Researcher: The target is a HigA family addiction module antidote protein from Pseudomonadota: MGRMYNPPHPGETIGEDILPALGLSVTKAAEQLGVTRVALARVIHGKAAISATMARRLEAWLNGPEDGPSAESWLRGQLAYDLRQAEQAPWPRVQPARAARGGASDTRPRAGLQGTTASSGKPSRRERSGRGSKLS

The starting design is an 85-residue minibinder: QVITRRRVRIYITRDDDGNLKPISVDVIDDGDDDDDDDFYVQVWFINNNLIYWIEDEDDNDYYRGRIRVDDPVDEVEIVYPSYRQ

Here is the predicted structure of the unmutated complex.
């Protein structure tokens, strides 16, 4: 049975991909980033989120967006992770703001929200930070 | 559960300093070229290591990894499984 892939904490790529590629220890990377080794280690091991401040440090550290991820890219990864973790938690009780449409409908029990699902309005992106796309 | 294979093809060049740079990225799916809006692909090089992040919103999946590129190649291909119901 294949395993369902869950998004990893975005800090894991620092320890698994970036530091080996740079040939740096956690200690040296923390020094370059201007943070404590413990602070960086917590991010790498998924014990701390990537804050906006850390995302800006990571961008500057890798010369993003030209040669590495932008701060926004780091925060997007953190957002994806956080939403996945929230989906695995017990669903919070939320009362919809628009429980009724003031409708033409009879009094019908509502089993769920009635509403239009937003169509795909996400931007079309073929390339991301660290890459200027050129097609000749 | 249906398992298909998806491909991300990354075209590569060298800049004036000899550093590897990605040029463009193609997402290749069995059934739909229009699905580009549902993928976010980011690629960088650190030295001779290609680092990639792939967000596949159709499967609610996220892939990442690192590939060493020691030879002069024009492209790298990442193949990953896609689990669909």
């Amino acid at each position: 049975m294949g395993r369902m892939y869950n998004p990893p904490h975005p800090g894991e790529t620092i320890g698994e991909d970036i530091l080996p590629a740079l040939g740096l220890s956690v200690t040296k990377a923390a020094e370059q980033l201007g943070v404590t080794r413990v602070a960086l280690a917590r991010v790498i091991h998924g014990k701390a989120a990537i804050s906006a401040t850390m995302a800006r440090r990571l961008e500057a550290w890798l010369n993003g967006p030209e040669d590495g991820p932008s701060a926004e890219s780091w925060l997007r990864g953190q957002l994806a992770y956080d939403l996945r973790q929230a989906e695995q938690a017990p669903w919070p009780r939320v009362q919809p703001a628009r429980a009724a449409r003031g409708g033409a409908s009879d009094t019908r029990p509502r089993a769920g929200l009635q509403g239009t699902t937003a169509s795909s309005g996400k931007p079309s992106r073929r390339e991301r930070s660290g890459r200027g796309s050129k097609l000749s | 559960q249906v398992i298909t294979r998806r491909r991300v093809r990354i075209y590569i060049t060298r800049d004036d300093d000899g550093n590897l740079k990605p040029i463009s990225v193609d997402v290749i799916d069995d059934g739909d070229d229009d699905d580009d809006d549902d993928f976010y692909v980011q690629v960088w090089f650190i030295n001779n290591n290609l680092i990639y992040w792939i967000e596949d919103e159709d499967d609610n999946d996220y892939y990442r990894g690192r590939i060493r590129v020691d030879d002069p190649v024009d492209e790298v291909e990442i193949v990953y499984p896609s689990y669909r119901q």

Where does it sit?

Modeller: Every structure and outcome here is a computed prediction, and none is a measurement. The binder's strands lie across the target's acidic E12, E16 and D17, its nonpolar I18, A21, L22 and P69, and a helix bearing S73, W74 and R76.

Researcher: Binder Q42 hydrogen-bonds to target S73 and S129, and R64 forms salt bridges with the acidic cluster. How does the Q42V, R64H mutant compare?

Modeller: It is predicted to bind more tightly and becomes the template, the best design so far. V42 rests on target P69, while H64 lies against E12, T13 and E16 and hydrogen-bonds to D17. Added nonpolar contact may help, but neither substitution is isolated.

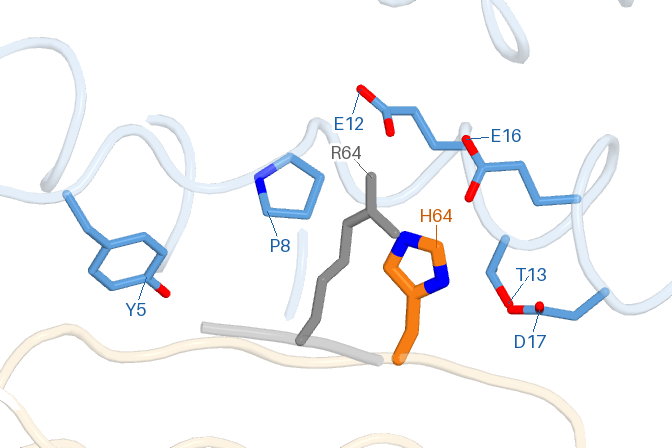
R64H beside target E12, E16 and D17, with the old side chain gray, the new orange and target residues blue. These views use one predicted model apiece and draw its polar contacts as dashes; the text follows the consensus of the predictions, so the two can differ.

Researcher: Neither end of the binder holds a steady contact. Do Q1F and Q85H reduce affinity?

Modeller: No, predicted affinity seems steady, so the template stays. Both ends remain free of lasting contacts.

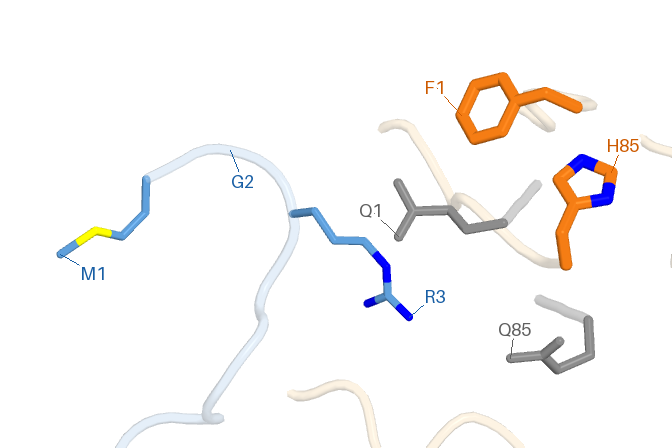
Q85H and Q1F, with target M1, G2 and R3.

Researcher: Binder W44 touches target I18 and D67 through P69, D61 touches Y5, and Y62 touches P8. Characterise the outcome of W44F, D61R and Y62V.

Modeller: Improved binding is predicted, and all three carry forward. F44 trades target D67 for L62, R61 hydrogen-bonds to the P10 backbone and leans on W74, and V62's backbone bonds to Y5. Phenylalanine may fit the nonpolar patch better, and arginine offers reach, but their contributions cannot be separated.

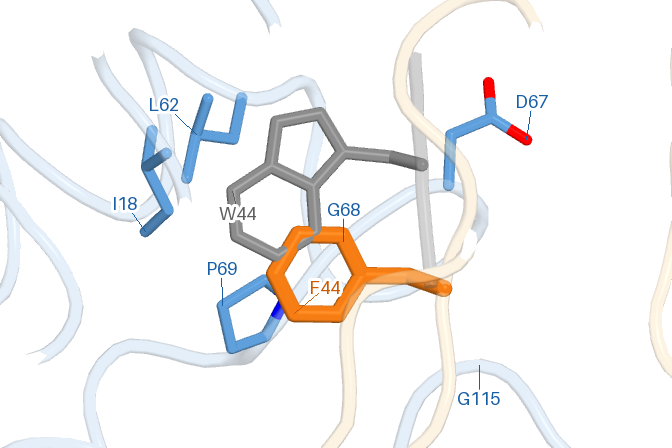
W44F among target I18, L62, G68 and P69.

Researcher: Binder N49 touches target A21, and R66 touches D17 and A21. I claim N49I with R66K binds better. Agree?

Modeller: Disagree; it is predicted about equal, and neither is kept. I49 retains target A21, while K66 stays on D17 and bonds to the E16 backbone, probably a like-for-like exchange.

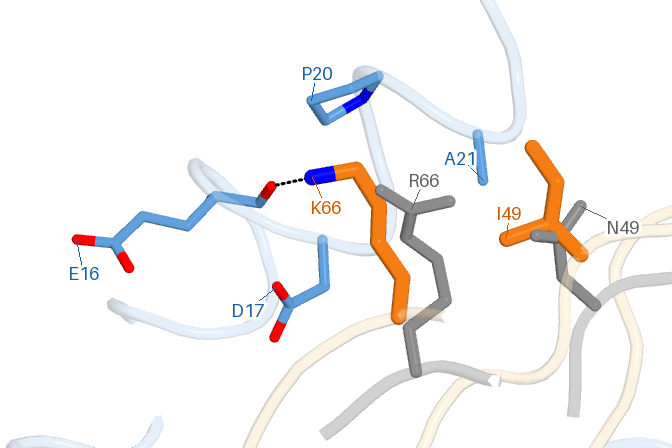
R66K and N49I near target E16, D17 and A21.

Researcher: Would V41I, F44Y and R66H make binding worse or better? Binder V41 has no stable partner, F44 covers target I18, L62, G68 and P69, and R66 meets D17 and A21.

Modeller: Neither, as modelled, so the template stands. I41 stays uninvolved, Y44 keeps only target G68 and P69, and H66 hydrogen-bonds to D17, perhaps offsetting the lost packing.

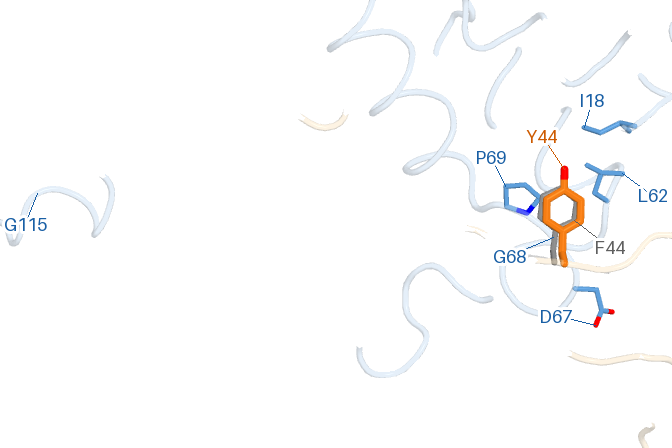
F44Y with target I18, L62, G68 and P69.

Researcher: Binder F44 covers that patch, E55 pairs with target R76, and Y83 rests on Y5. Do F44R, E55Q and Y83S weaken or strengthen the grip?

Modeller: They greatly weaken the predicted grip and are dropped. S83 still touches target Y5, but R44 reaches only D67 and G68, and Q55 loses the salt bridge. Putting charge on a nonpolar patch and removing an ion pair could both be costly.

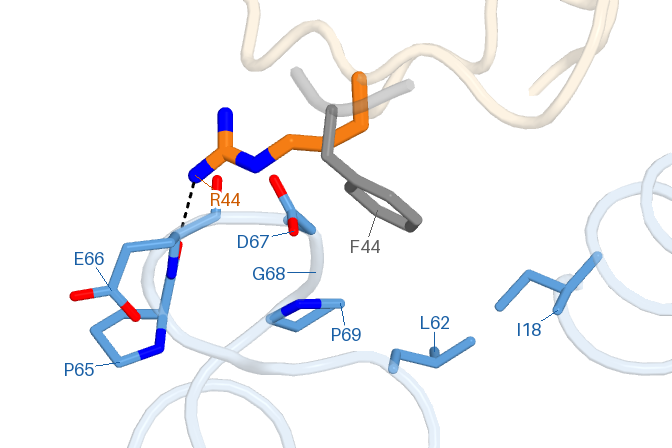
F44R with target I18, L62, D67 and G68.

Researcher: Binder V27 grazes target S120, and N60 sits against P7. How does V27D with N60G compare?

Modeller: It is expected to bind much as the template does, and is set aside. D27 has no lasting partner, while G60's backbone bonds to target R84, possibly an even trade.

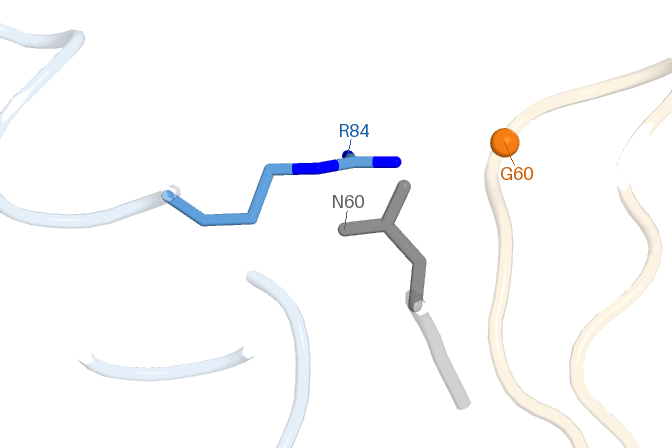
N60G near target R84, with the old binder laid onto the new pose.

Researcher: Binder K21 forms a salt bridge with target D67, and E57's backbone bonds to R110. Do K21L and E57D reduce affinity?

Modeller: Yes, computed affinity seems to decrease, so both are discarded. L21 only brushes target K122, and D57 only brushes R110. Either lost polar interaction could contribute.

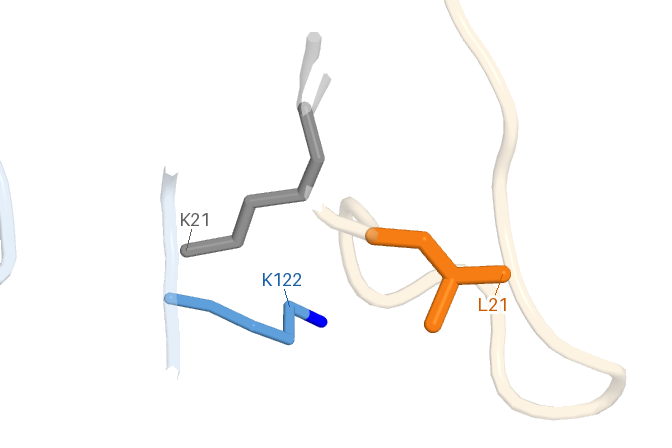
K21L near target K122, with the old binder overlaid on the new pose.

Researcher: In a binder loop, D33 skims target K122 and D35 has no steady partner. What comes of D33T with D35A?

Modeller: Unchanged predicted binding, and an unchanged template. Neither new residue engages the target, suggesting these charges are dispensable.

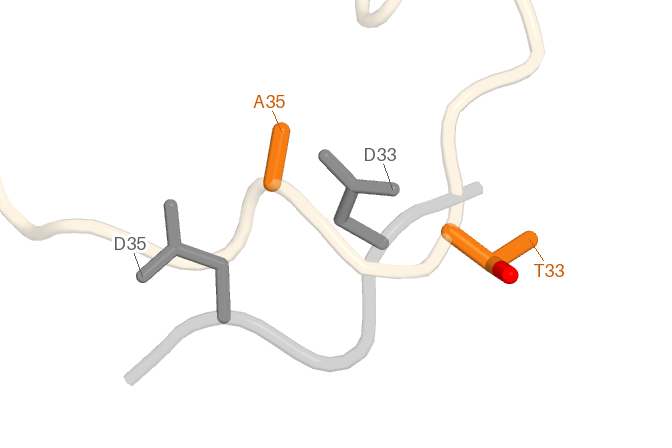
D33T and D35A, with the old binder overlaid on the new pose and no target residue close enough to draw.

Researcher: Binder Q1 now touches target M4, N47 grazes A21, and Q85 grazes M1 through R3. I claim Q1I, N47W and Q85Y make a better binder.

Modeller: Disagree; the prediction is about equal, and none is retained. W47 settles on target L22 while both ends disengage, so extra bulk here apparently buys little.

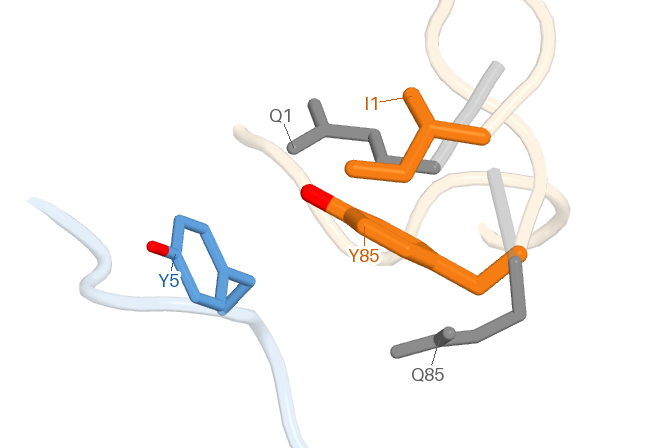
Q85Y and Q1I with target Y5, the old binder overlaid on the new pose.

Researcher: Binder D56's backbone bonds to target R110, and Q85 skims the target's first residues. Would D56E with Q85K be worse or better?

Modeller: Neither, by prediction, so the template holds. E56 just reaches target M4, and K85 has no stable contact. The old interactions were probably peripheral.

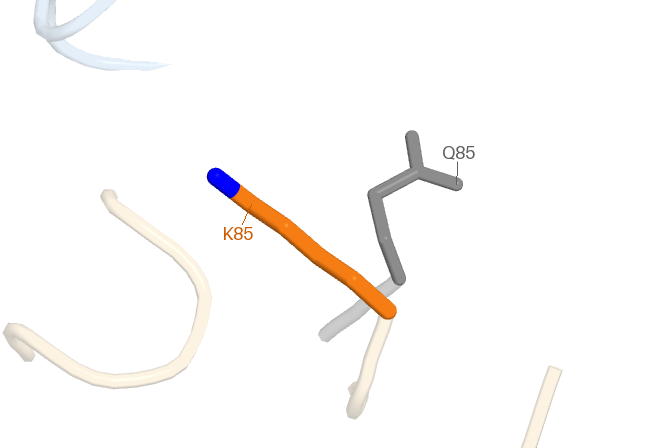
Q85K, with the old binder overlaid on the new pose and no target residue close enough to draw.

Researcher: Binder V42 now grazes target S73, R76 and Q114, while H64 hydrogen-bonds to E12 and D17. Do V42T and H64R weaken or strengthen the grip?

Modeller: Neither; the modelled grip is essentially unchanged, and V42 and H64 stay. In a different pose, T42 touches target P69 and R64 regains its salt bridges. Both histidine and arginine seem to suit the acidic cluster, which cautions against crediting the earlier gain to histidine alone.

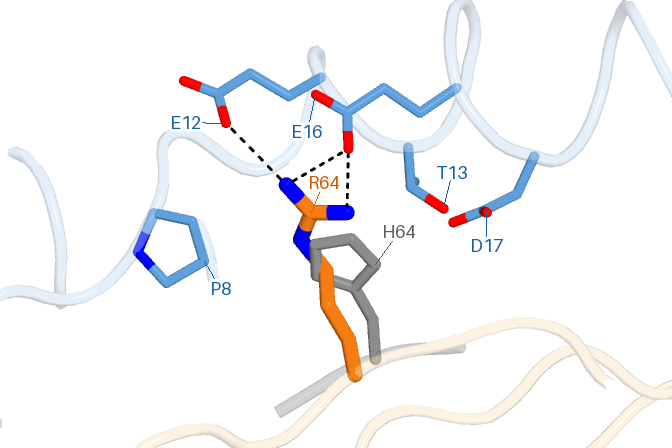
H64R beside target E12, E16 and D17.

Researcher: Binder K21 pairs with target D67, while N47 and Q85 make only glancing contacts. How does the K21Y, N47E, Q85L mutant compare?

Modeller: It is predicted to bind like the template, which stays. Y21 lies on target R131, and E47 and L85 have no steady partners. The D67 bridge thus looks replaceable, and its loss alone may not explain the K21L mutant.

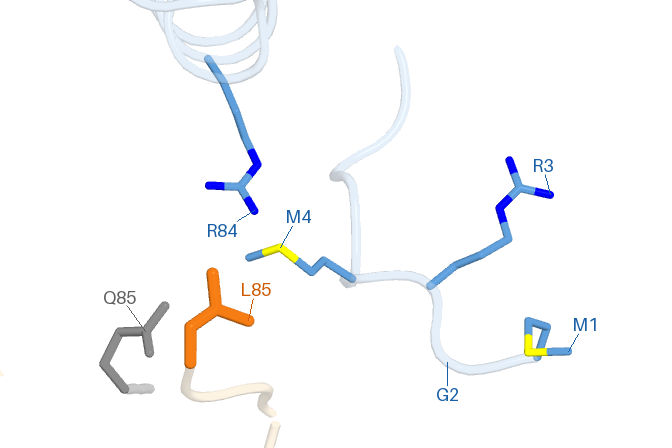
Q85L with target M1 through M4 and R84.

Researcher: Binder D32, in a loop, and Y80, in the last strand, make no lasting target contact. Do D32P and Y80F reduce affinity?

Modeller: No, predicted affinity seems to increase, and both join the template. Neither new residue engages the target, so contacts do not explain the gain.

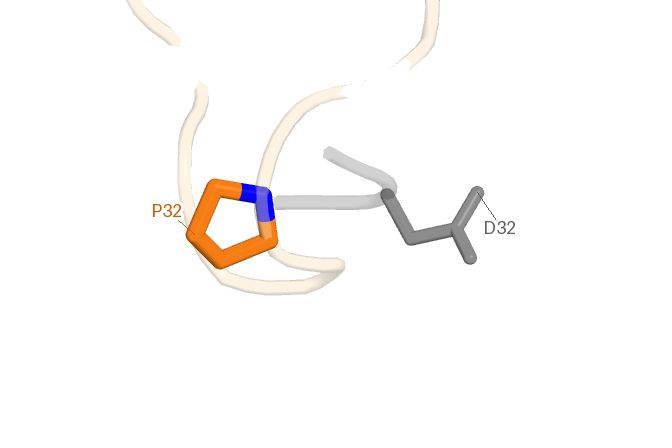
D32P, with the old binder overlaid on the new pose and no target residue close enough to draw.

Researcher: Binder Y40 lies against target R125 and R128, R61 holds P10 and W74, and Y83 touches Y5. Characterise Y40W, R61H and Y83D.

Modeller: Severely impaired binding is predicted, and none is kept. W40 moves to target S73 and R76, H61 merely brushes P7 and P8, and D83 leaves Y5. Histidine may be too short to replace arginine here, though any of these changes could be responsible.

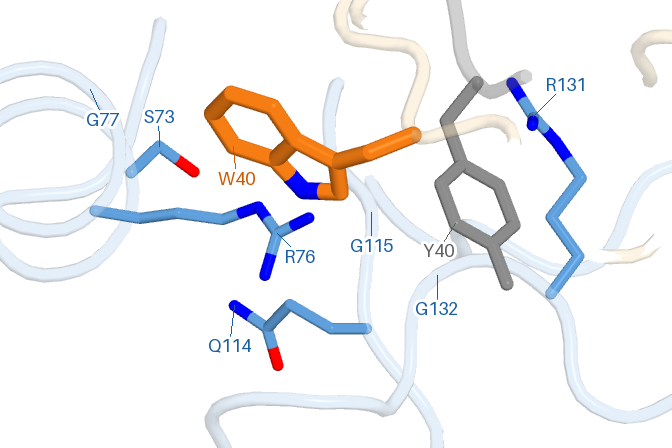
Y40W near target S73, R76 and G77.

Researcher: Binder F44 covers target I18, L62, G68 and P69, and I46 covers I18, A21 and L22. I claim F44V with I46T binds better.

Modeller: Disagree; it is predicted to bind far worse, so the template stays. V44 keeps only target P69, and T46 loses I18. A smaller side chain beside a more polar one probably leaves the nonpolar patch poorly covered.

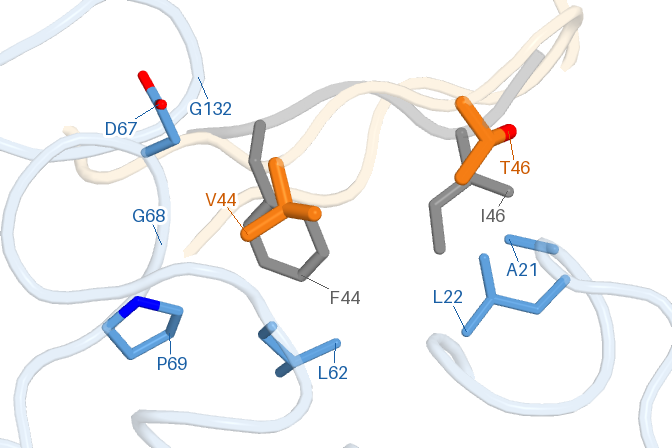
F44V and I46T among target A21, L22, L62 and P69.

Researcher: Binder R6 has no stable partner, and R66 rests on target D17 and A21. Would R6W with R66F be worse or better?

Modeller: Worse, as computed, and both are dropped. W6 stays unengaged, and F66 touches only target D17. A nonpolar ring likely suits that carboxylate poorly, though W6 could act indirectly.

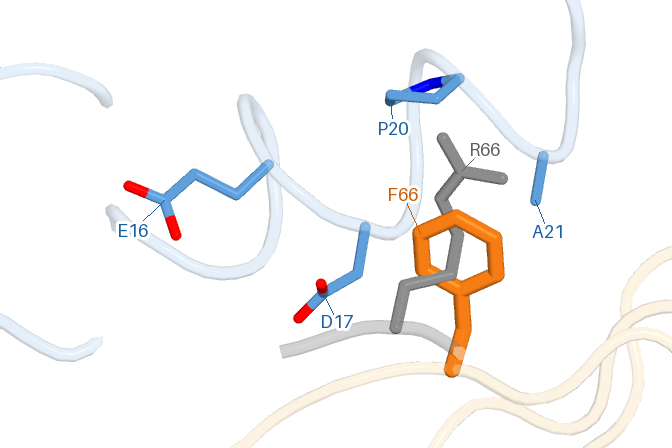
R66F beside target E16, D17 and A21.

Researcher: Binder V43 also lacks a steady partner, and R66 has those same contacts. Do V43R and R66W weaken or strengthen the grip?

Modeller: They weaken the predicted grip and are not kept. R43 skims target S129, W66 touches only D17, and binder N47 loses its bond to the A21 backbone. The tolerated K66 and H66 also lose A21, so polarity may be the distinction, although every mutant at 66 carries other substitutions.

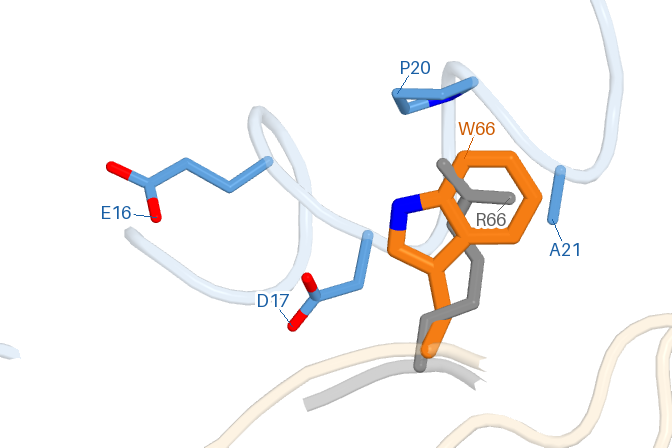
R66W beside target E16, D17 and A21.

Researcher: Binder E55 forms a salt bridge with target R76, which D59 also touches. How does E55Q with D59S compare?

Modeller: It is predicted to bind more weakly, so the template stays. In a different pose, Q55 only grazes target R76, G77 and A80, and S59 grazes R3. Both mutants containing E55Q suffer, suggesting that R76 favors an acidic partner, though neither isolates it.

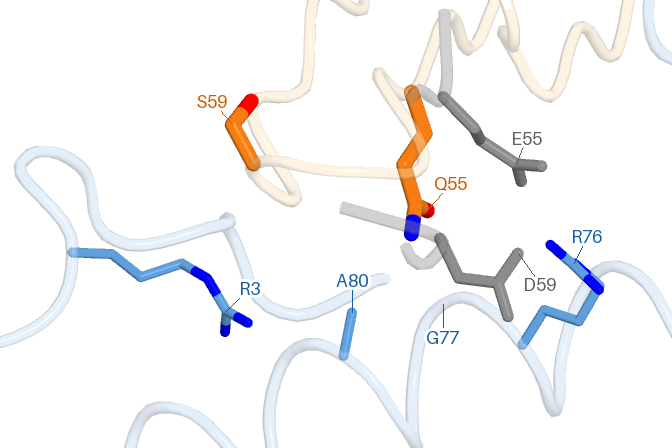
D59S and E55Q with target R3, R76, G77 and A80, the old binder overlaid on the new pose.

Researcher: Which design is best overall?

Modeller: The one carrying Q42V, R64H, W44F, D61R, Y62V, D32P and Y80F. It is predicted to bind far better than the start, with a confidently modelled interface: QVITRRRVRIYITRDDDGNLKPISVDVIDDGPDDDDDDFYVVVFFINNNLIYWIEDEDDNRVYHGRIRVDDPVDEVEIVFPSYRQ

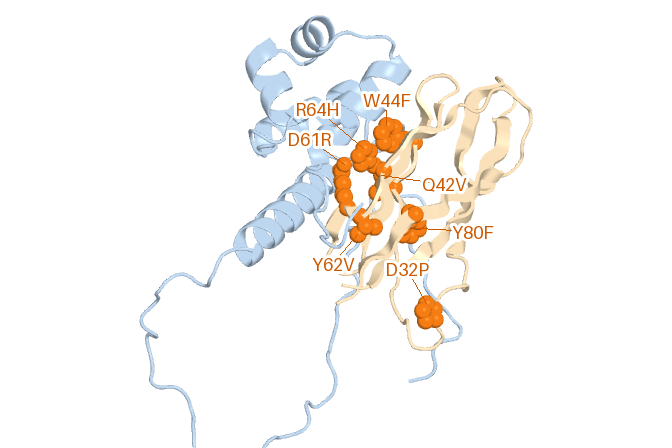
The final complex, target pale blue and binder pale orange, with side chains that differ from the start as orange spheres.

Researcher: What does this target want from a binder?

Modeller: The predictions favor an aromatic residue at binder position 44 and a nonpolar one at 46, as in F44 and I46, covering target I18, L22, L62 and P69. Alongside, binder W53, never varied, rests on target T13, P69 and W74. Around that core they favor an acid at 55 for target R76, arginine at 61 for P10 and W74, histidine or arginine at 64 for the acidic cluster, and arginine, lysine or histidine at 66 for D17. Binder Y40 and Y83 look worth retaining, as do P32 and F80, while the chain ends tolerate change.

As inferences from grouped substitutions, they argue against small or charged residues at 44, a polar one at 46, shortening 61, neutralising 55, and large nonpolar rings at 66.